# Editing an antibody against an acyl carrier protein

The surface covered by this antibody Fv takes in the target's N-terminal helix, the acidic loop that follows it, and part of the C-terminal helix. The target is an acyl carrier protein from Bacteroidota. All structures and effects on binding described here are computed, not measured.

Target sequence: MKEELLYKIAEILEEDEITIEDELNGFDEWDSLTGLSIIALVDSEYNKTLSNEQIKQFVTVGDLVAFILE

Starting antibody: VH: EVQLVQSGAEVKKPGESLKISCKGSGYSLSVSSIGWVRQMPGEGLEWLGIIDFYDRDAKYSPSFQGQVTISVDKSINTAYLHWSSLKASDTAMYFCARVREIILRGYLIPTSSDPWGQGTLVTVSS VL: EIQMTQSPSTLSASVGDRVTITCRASQSNELSLAWYQQKPGKAPKLLIYKATTLHSGVPSRFSASGSGTEFTLTISGLQPDDFATYYCQQFYDYLAAFGQGTKVEIK

Modelled complex:
Amino acid sequence: MKEELLYKIAEILEEDEITIEDELNGFDEWDSLTGLSIIALVDSEYNKTLSNEQIKQFVTVGDLVAFILE
Amino acid sequence: EVQLVQSGAEVKKPGESLKISCKGSGYSLSVSSIGWVRQMPGEGLEWLGIIDFYDRDAKYSPSFQGQVTISVDKSINTAYLHWSSLKASDTAMYFCARVREIILRGYLIPTSSDPWGQGTLVTVSS
Amino acid sequence: EIQMTQSPSTLSASVGDRVTITCRASQSNELSLAWYQQKPGKAPKLLIYKATTLHSGVPSRFSASGSGTEFTLTISGLQPDDFATYYCQQFYDYLAAFGQGTKVEIK
């Protein structure tokens, strides 16, 4: 679950390597479009609703993962 | 900022049980892994094992398998190291540390331990 | 079955010296190779991870190199704060091993 989720987040961000401690704003690909891709992933595979406003409040990859796996 | 705060020093007798704790502060450990390290008096560092908070899966170094139990309580952001029956040879300093991981090509790879707890001195004597 | 062999066991040096500590791993995995500093009665502090990457806040006089099974930590211009014990560590599939440690003492 955690490993699979991190892998999918890395794919969306187009990164070969990420960590839980990485800041989302540090990724070149972190933008509105990738944010929408995350929202779609969370809805379809984790049965959760994530708003645009919520996603903007996350600071790190770990914040995002903790919310999704909650 | 992440901090790990360990429970206080313990003085015990052989055969007694003990559970020491490592509490996370500054963020949730719910998706983190915590390792435990032993340092016997005057000796180097020894890896005991690791636990993932999410799936509660503990992995032990072979020389410690069956001697200690590693567990977590997600509701209070805390990891534990537990002995059911202490031996004098368990006298040591015990550290917890967050294991940092990367995801690379679909695999989680541990890279380092940071931060560390301050340590818990356990003394077991008659 | 990870084995880490660290040398030397003890090293005497003066402030300003360049010191080098060597660590040999039984298996190659640079991504999981780290170096730590420990002072008596204190928790270890991370210096280097992924074999060569300097951890945030660590002075630039610390550097590391190596690949395969042989790795080095170098302190260029030793300072009083650097007298401590140093450990290398490697993970292999969530099992880990530390080197035996190198005590850097004042000459």

Numbering runs sequentially along each chain, without an antibody numbering scheme. In the starting model, heavy CDR-H3 lies against the target's first helix and acidic loop, while CDR-H1 and CDR-H2 reach its N-terminus and last helix. Light Lys50 forms a salt bridge with target Glu17. Each mutant is made from the best design so far and compared with it.

## Heavy Gly106Ser

Is the heavy Gly106Ser mutant predicted to be a better binder, a worse one, or equivalent?

Equivalent, in the model. Glycine at this CDR-H3 position only grazes target Glu3 and Tyr7, and serine does the same. The small polar side chain seems to fit without finding a partner. The starting design stays.

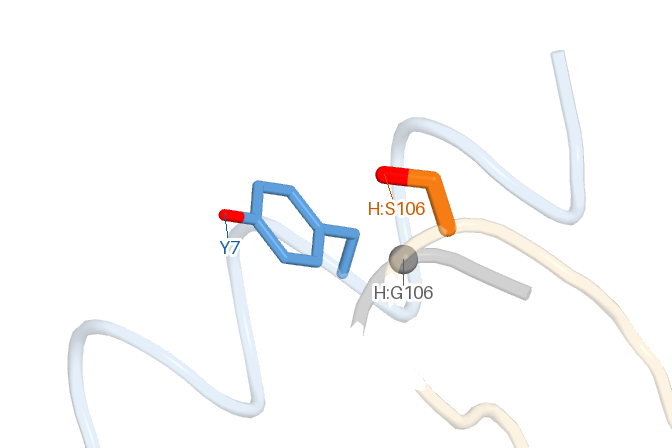
Heavy Gly106Ser near target Tyr7, with the old side chain in gray, the new one in orange and target residues in blue. Dashes in these pictures mark polar contacts in a single prediction; some don't hold up in repeat predictions, and the text doesn't count them.

## Heavy Tyr107Arg

Does heavy Tyr107Arg leave predicted binding unchanged?

No, predicted binding goes up. Both side chains at this CDR-H3 position only brush target Glu3, so direct contacts do not explain the gain. A positive charge near an acidic surface may help through longer-range attraction. This mutant becomes the best design so far.

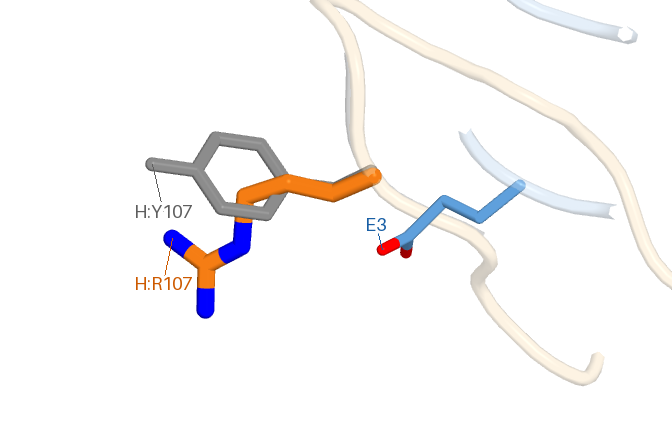
Heavy Tyr107Arg beside target Glu3.

## Heavy Ile102Asn

Would the antibody be expected to bind better or worse after heavy Ile102Asn?

Neither, it should be similar. Isoleucine in CDR-H3 rests against target Glu17 and Thr19. Asparagine keeps that contact and adds a hydrogen bond to Glu17. On an exposed loop, such a bond may do little more than replace one with water. Isoleucine is retained.

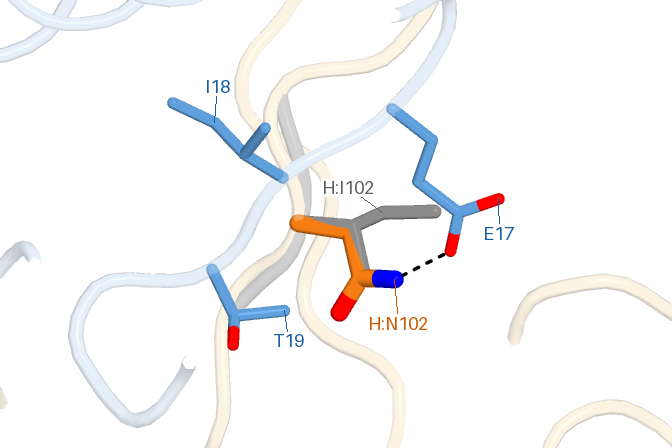
Heavy Ile102Asn with target Glu17, Ile18 and Thr19.

## Heavy Val31Trp

Does heavy Val31Trp leave modelled binding intact?

No, it is predicted to impair binding severely. Valine in CDR-H1 nestles among target Ile20, Val65 and Ala66, with a backbone hydrogen bond to target Lys2. With tryptophan, the antibody cannot be placed reliably on the target. The indole ring is probably too large for this hydrophobic patch, and the edit is dropped.

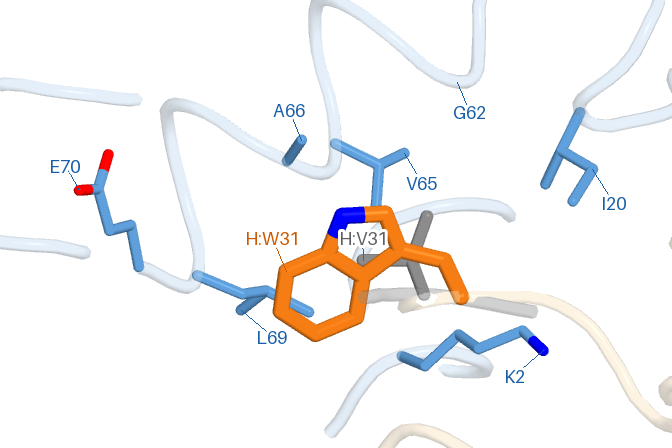
Heavy Val31Trp among target residues including Lys2, Ile20, Val65 and Ala66.

## Heavy Asp52Gly

How does heavy Asp52Gly rate in the model: better, worse, or equivalent?

Equivalent, by prediction. The CDR-H2 aspartate forms a salt bridge with target Lys2, whereas glycine makes no consistent contact. The bridge appears dispensable, perhaps because heavy Glu101 also pairs with that lysine. The best design so far keeps its aspartate.

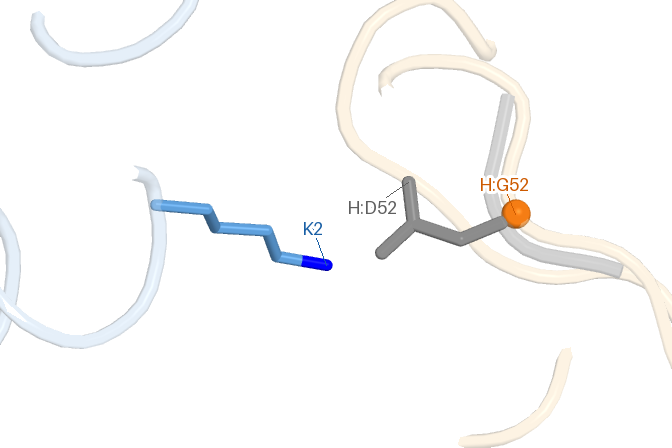
Heavy Asp52Gly next to target Lys2.

## Heavy Ser33Thr, Arg100Thr and Leu104Tyr

Is computed binding unchanged by heavy Ser33Thr, Arg100Thr and Leu104Tyr together?

No, computed binding goes down. Beforehand, all three make only glancing contact: heavy Ser33 in CDR-H1 with target Lys2, and in CDR-H3, heavy Arg100 with target Glu21 and heavy Leu104 with target Asp16 and Glu17. The mutant's binding arrangement is too uncertain to interpret. Losing a positive charge near Glu21 could contribute, but no edit can be singled out, and none is kept.

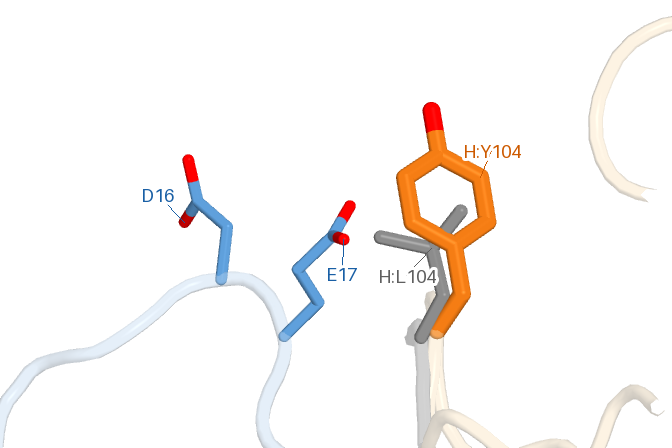
Heavy Leu104Tyr, one edit of this mutant, near target Asp16 and Glu17.

## Heavy Tyr54Phe, Arg100Gln and Gly106Phe

Should the antibody bind better or worse with heavy Tyr54Phe, Arg100Gln and Gly106Phe?

Much worse, according to the prediction. Heavy Tyr54 in CDR-H2 lies against target Met1 and Leu69, while heavy Arg100 skims target Glu21 and heavy Gly106 skims target Glu3 and Tyr7. The mutant yields no trustworthy complex. It removes a hydroxyl and a charge and puts a ring in place of a loop glycine, and any of these might matter. All three edits are discarded.

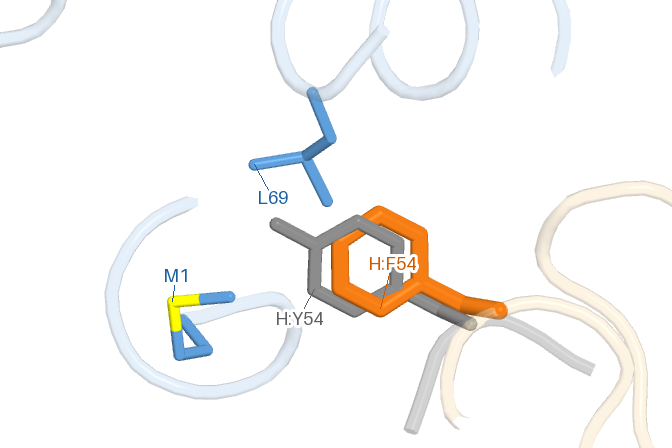
Heavy Tyr54Phe, one edit of this mutant, with target Met1 and Leu69.

## Heavy Tyr27Arg and Ile103Leu

Does predicted binding survive heavy Tyr27Arg and Ile103Leu?

Yes, and it is predicted to improve. In CDR-H1, a tyrosine that hardly reaches target Ile20 becomes an arginine that forms a salt bridge with target Asp63. In CDR-H3, leucine keeps isoleucine's contacts with target Leu6, Tyr7 and Ile18, including the hydrogen bond between its backbone and that of Ile18, but gives up contact with Glu3.

The new charge pair is a plausible source of the gain, though leucine may also fit better. Both edits enter the best design so far.

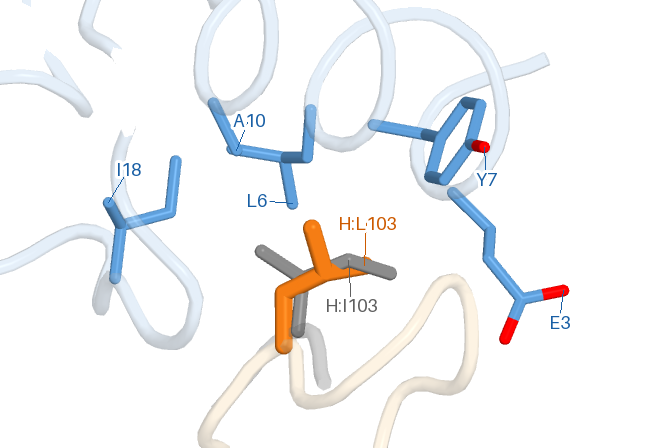
Heavy Ile103Leu, one edit of this mutant, with target Glu3, Leu6, Tyr7, Ala10 and Ile18.

## Heavy Arg107Lys and Leu108Tyr

Do heavy Arg107Lys and Leu108Tyr give a better, worse or equivalent binder in the model?

A far worse predicted binder. Lysine loses arginine's faint contact with target Glu3. Next along CDR-H3, tyrosine still lies against target Glu3 and Leu6 and also reaches Lys2, but leucine's backbone hydrogen bond to Glu3 disappears.

Elsewhere, heavy Glu101 loses its salt bridge with target Lys2, and heavy Val31 loses contact with target Ile20. The larger ring may crowd the start of the helix, although the two edits cannot be separated. Neither is kept.

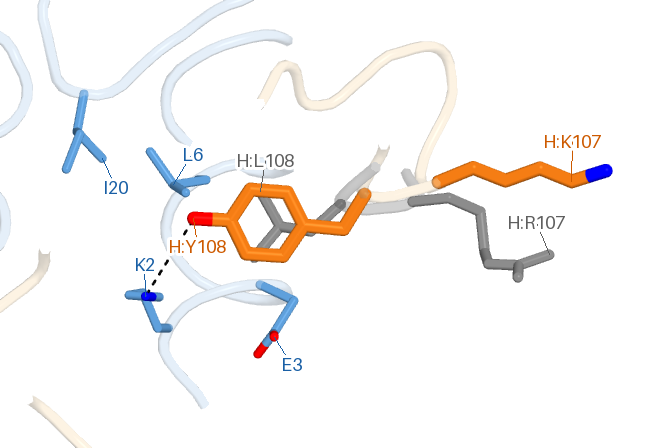
Heavy Leu108Tyr and Arg107Lys with target Lys2, Glu3, Leu6 and Ile20.

## Heavy Ser28Phe

Does modelled binding stay the same after heavy Ser28Phe?

No, modelled binding rises. Serine in CDR-H1 has no lasting contact with the target, while phenylalanine settles against target Ile20, Glu21, Thr60 and Gly62. The ring probably helps by covering surface that serine leaves open.

Other contacts shift too. Heavy Arg105 gains a main-chain hydrogen bond with the backbone of target Asp16, while heavy Val31 and Arg98 lose their packing against target Ile20 and Glu21, respectively. This is now the best design so far.

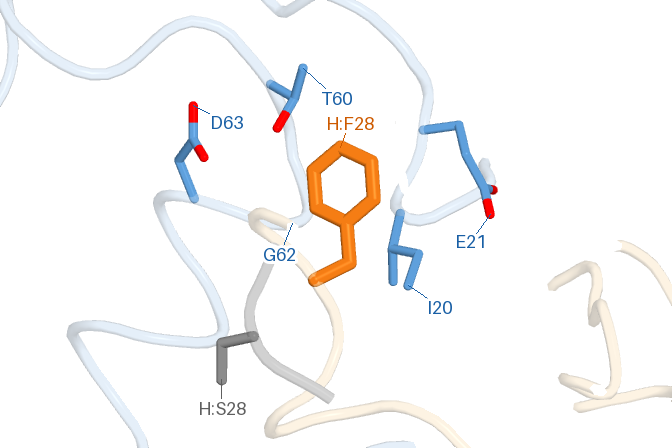
Heavy Ser28Phe with target Ile20, Glu21, Thr60, Gly62 and Asp63, the old binder superimposed on the new pose.

## Heavy Ile102Phe

Would heavy Ile102Phe be expected to strengthen or weaken binding?

It is predicted to weaken binding greatly. In the current model, isoleucine touches target Thr19, and phenylalanine touches both Thr19 and Glu17. The contacts show no obvious defect, but a bulky ring may sit poorly between CDR-H3 and this polar loop. The edit is set aside.

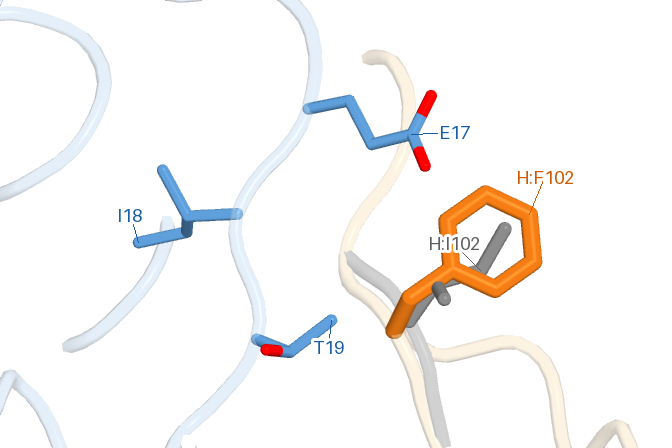
Heavy Ile102Phe with target Glu17, Ile18 and Thr19.

## Heavy Ile102Val

Does heavy Ile102Val preserve computed binding?

Yes, and computed binding improves. Valine keeps isoleucine's contact with target Thr19 and adds Glu17. Phenylalanine and asparagine touch those same residues, so the added contact alone cannot explain the result. Size and shape seem more relevant: the ring is costly, asparagine is neutral, and a compact branched side chain may let the loops fit together best. Valine joins the best design so far.

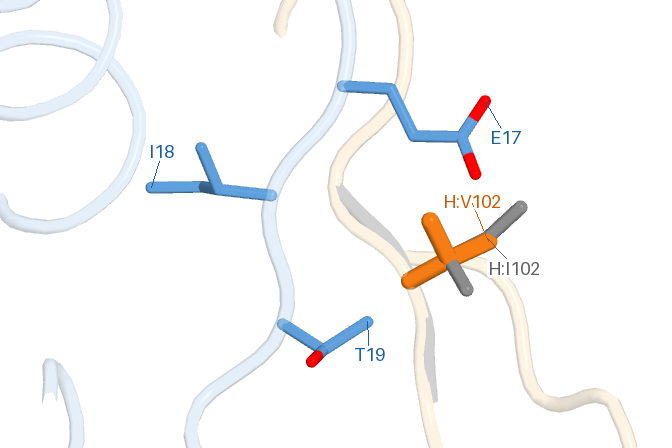
Heavy Ile102Val with target Glu17, Ile18 and Thr19.

## Heavy Glu101Trp

Is the predicted binder better, worse or equivalent with heavy Glu101Trp?

Worse, the model suggests. The CDR-H3 glutamate forms a salt bridge with target Lys2, whereas tryptophan only brushes target Thr19 and Glu21. Heavy Tyr54 also loses contact with target Met1, and heavy Leu108 with Lys2. The glutamate seems to help secure the target's N-terminus, though the added bulk could also be responsible. Glutamate stays.

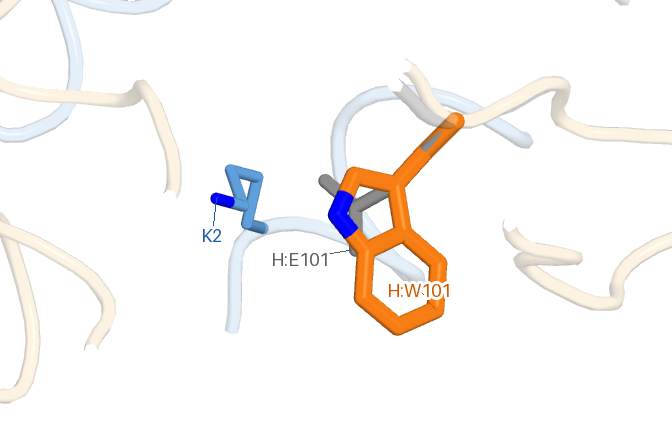
Heavy Glu101Trp near target Lys2.

## Heavy Tyr54Arg

Is predicted binding unaffected by heavy Tyr54Arg?

Yes, the prediction is about the same. Tyrosine lies against target Met1 and Leu69. Arginine gives up Met1, stays against Leu69 and forms a hydrogen bond to that residue's backbone. The polar contact may offset the lost packing. The best design so far retains tyrosine.

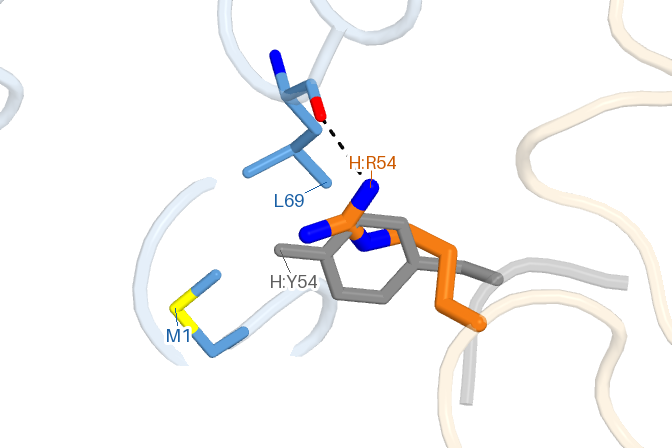
Heavy Tyr54Arg with target Met1 and Leu69.

## Heavy Leu104Tyr

Should binding be better or worse after heavy Leu104Tyr alone?

Neither, it is expected to be similar. Both side chains lean on target Glu17, and neither offers it a complementary charge. This hints that the other edits drive the decline of the earlier triple mutant containing Leu104Tyr, although the surrounding design now differs. The edit is not adopted.

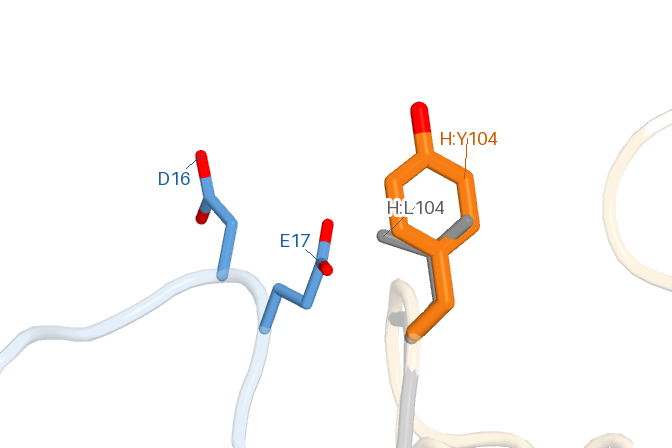
Heavy Leu104Tyr near target Asp16 and Glu17.

## Heavy Arg100Lys

Does heavy Arg100Lys leave predicted binding intact?

Yes, it is essentially untouched in the model. Arginine rests against target Glu21, while lysine makes lighter contact but preserves the charge. Both mutants that remove this charge fare worse, which fits a role for it, but their other edits leave that unproven. Arginine remains.

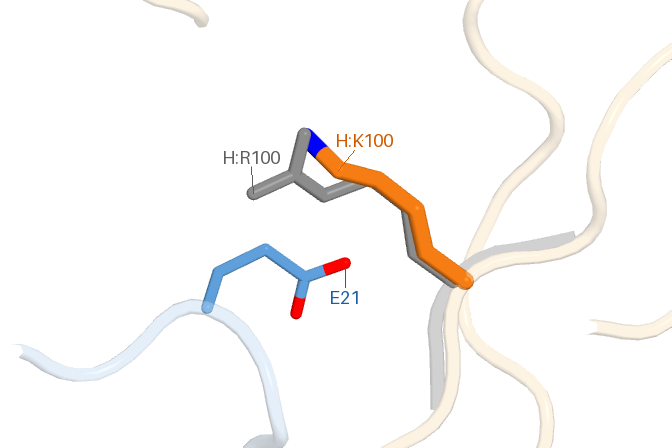
Heavy Arg100Lys beside target Glu21.

## Heavy Val31Ile, Asp57Thr and Leu104Arg

How do heavy Val31Ile, Asp57Thr and Leu104Arg rate together: better, worse, or equivalent?

Better, by prediction. Isoleucine keeps valine's backbone hydrogen bond to target Lys2 and its contacts with Val65 and Ala66, and extends to Ile20 and Gly62. One extra carbon may fill space that tryptophan overfills. Heavy Arg104 turns a simple contact with target Glu17 into a salt bridge. Heavy position 57, in CDR-H2, stays out of regular contact but sheds a negative charge.

Heavy Asp52 loses its salt bridge with target Lys2, which already looks dispensable. No single edit can claim the gain, and all three are carried forward.

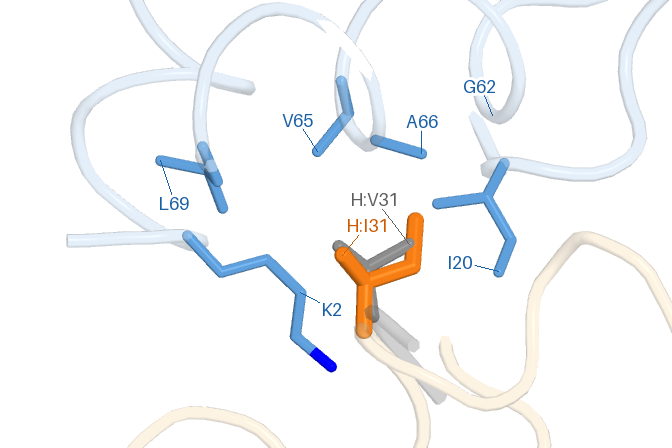
Heavy Val31Ile, one edit of this mutant, with target Lys2, Ile20, Gly62, Val65, Ala66 and Leu69.

## The resulting design

That mutant is the best overall. It is predicted to bind far better than the starting antibody, with a confidently modelled interface. It carries heavy Tyr27Arg, Ser28Phe, Val31Ile, Asp57Thr, Ile102Val, Ile103Leu, Leu104Arg and Tyr107Arg, and an unedited light chain.

Final antibody: VH: EVQLVQSGAEVKKPGESLKISCKGSGRFLSISSIGWVRQMPGEGLEWLGIIDFYDRTAKYSPSFQGQVTISVDKSINTAYLHWSSLKASDTAMYFCARVREVLRRGRLIPTSSDPWGQGTLVTVSS VL: EIQMTQSPSTLSASVGDRVTITCRASQSNELSLAWYQQKPGKAPKLLIYKATTLHSGVPSRFSASGSGTEFTLTISGLQPDDFATYYCQQFYDYLAAFGQGTKVEIK

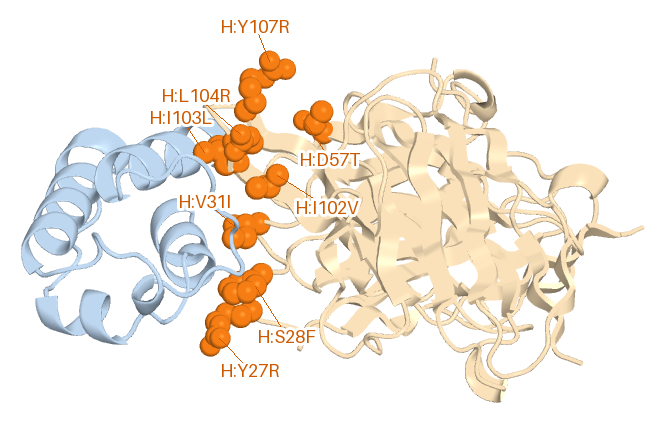
The whole final complex, with the target in pale blue, the antibody in pale orange and side chains that differ from the start as orange spheres.

## What this target wants from a binder

The predictions favor positive charge facing the target's acidic residues. Heavy Arg27 pairs with target Asp63, heavy Arg98 with Glu21, and heavy Arg104 and light Lys50 with Glu17. Arginine is also preferred to tyrosine at heavy 107, and either arginine or lysine serves at heavy 100. Target Lys2 calls for the opposite charge, supplied by heavy Glu101.

They also favor hydrophobic side chains sized to their sites: phenylalanine at heavy 28 over target Ile20, Thr60 and Gly62, an aliphatic residue such as isoleucine at heavy 31 against Val65 and Ala66, valine at heavy 102 beside Thr19, and leucine at heavy 103 against Leu6, Tyr7 and Ile18. Backbone hydrogen bonds from heavy 31, 103, 105 and 108 to target Lys2, Ile18, Asp16 and Glu3, respectively, complete the modelled interface. Heavy 52, 54 and 106 each tolerate at least one substitution.

The predictions argue against large aromatic residues at heavy 31, 101 and 102. Because the evidence comes from combined edits, they argue more tentatively against tyrosine at heavy 108 and against removing the positive charge at heavy 100.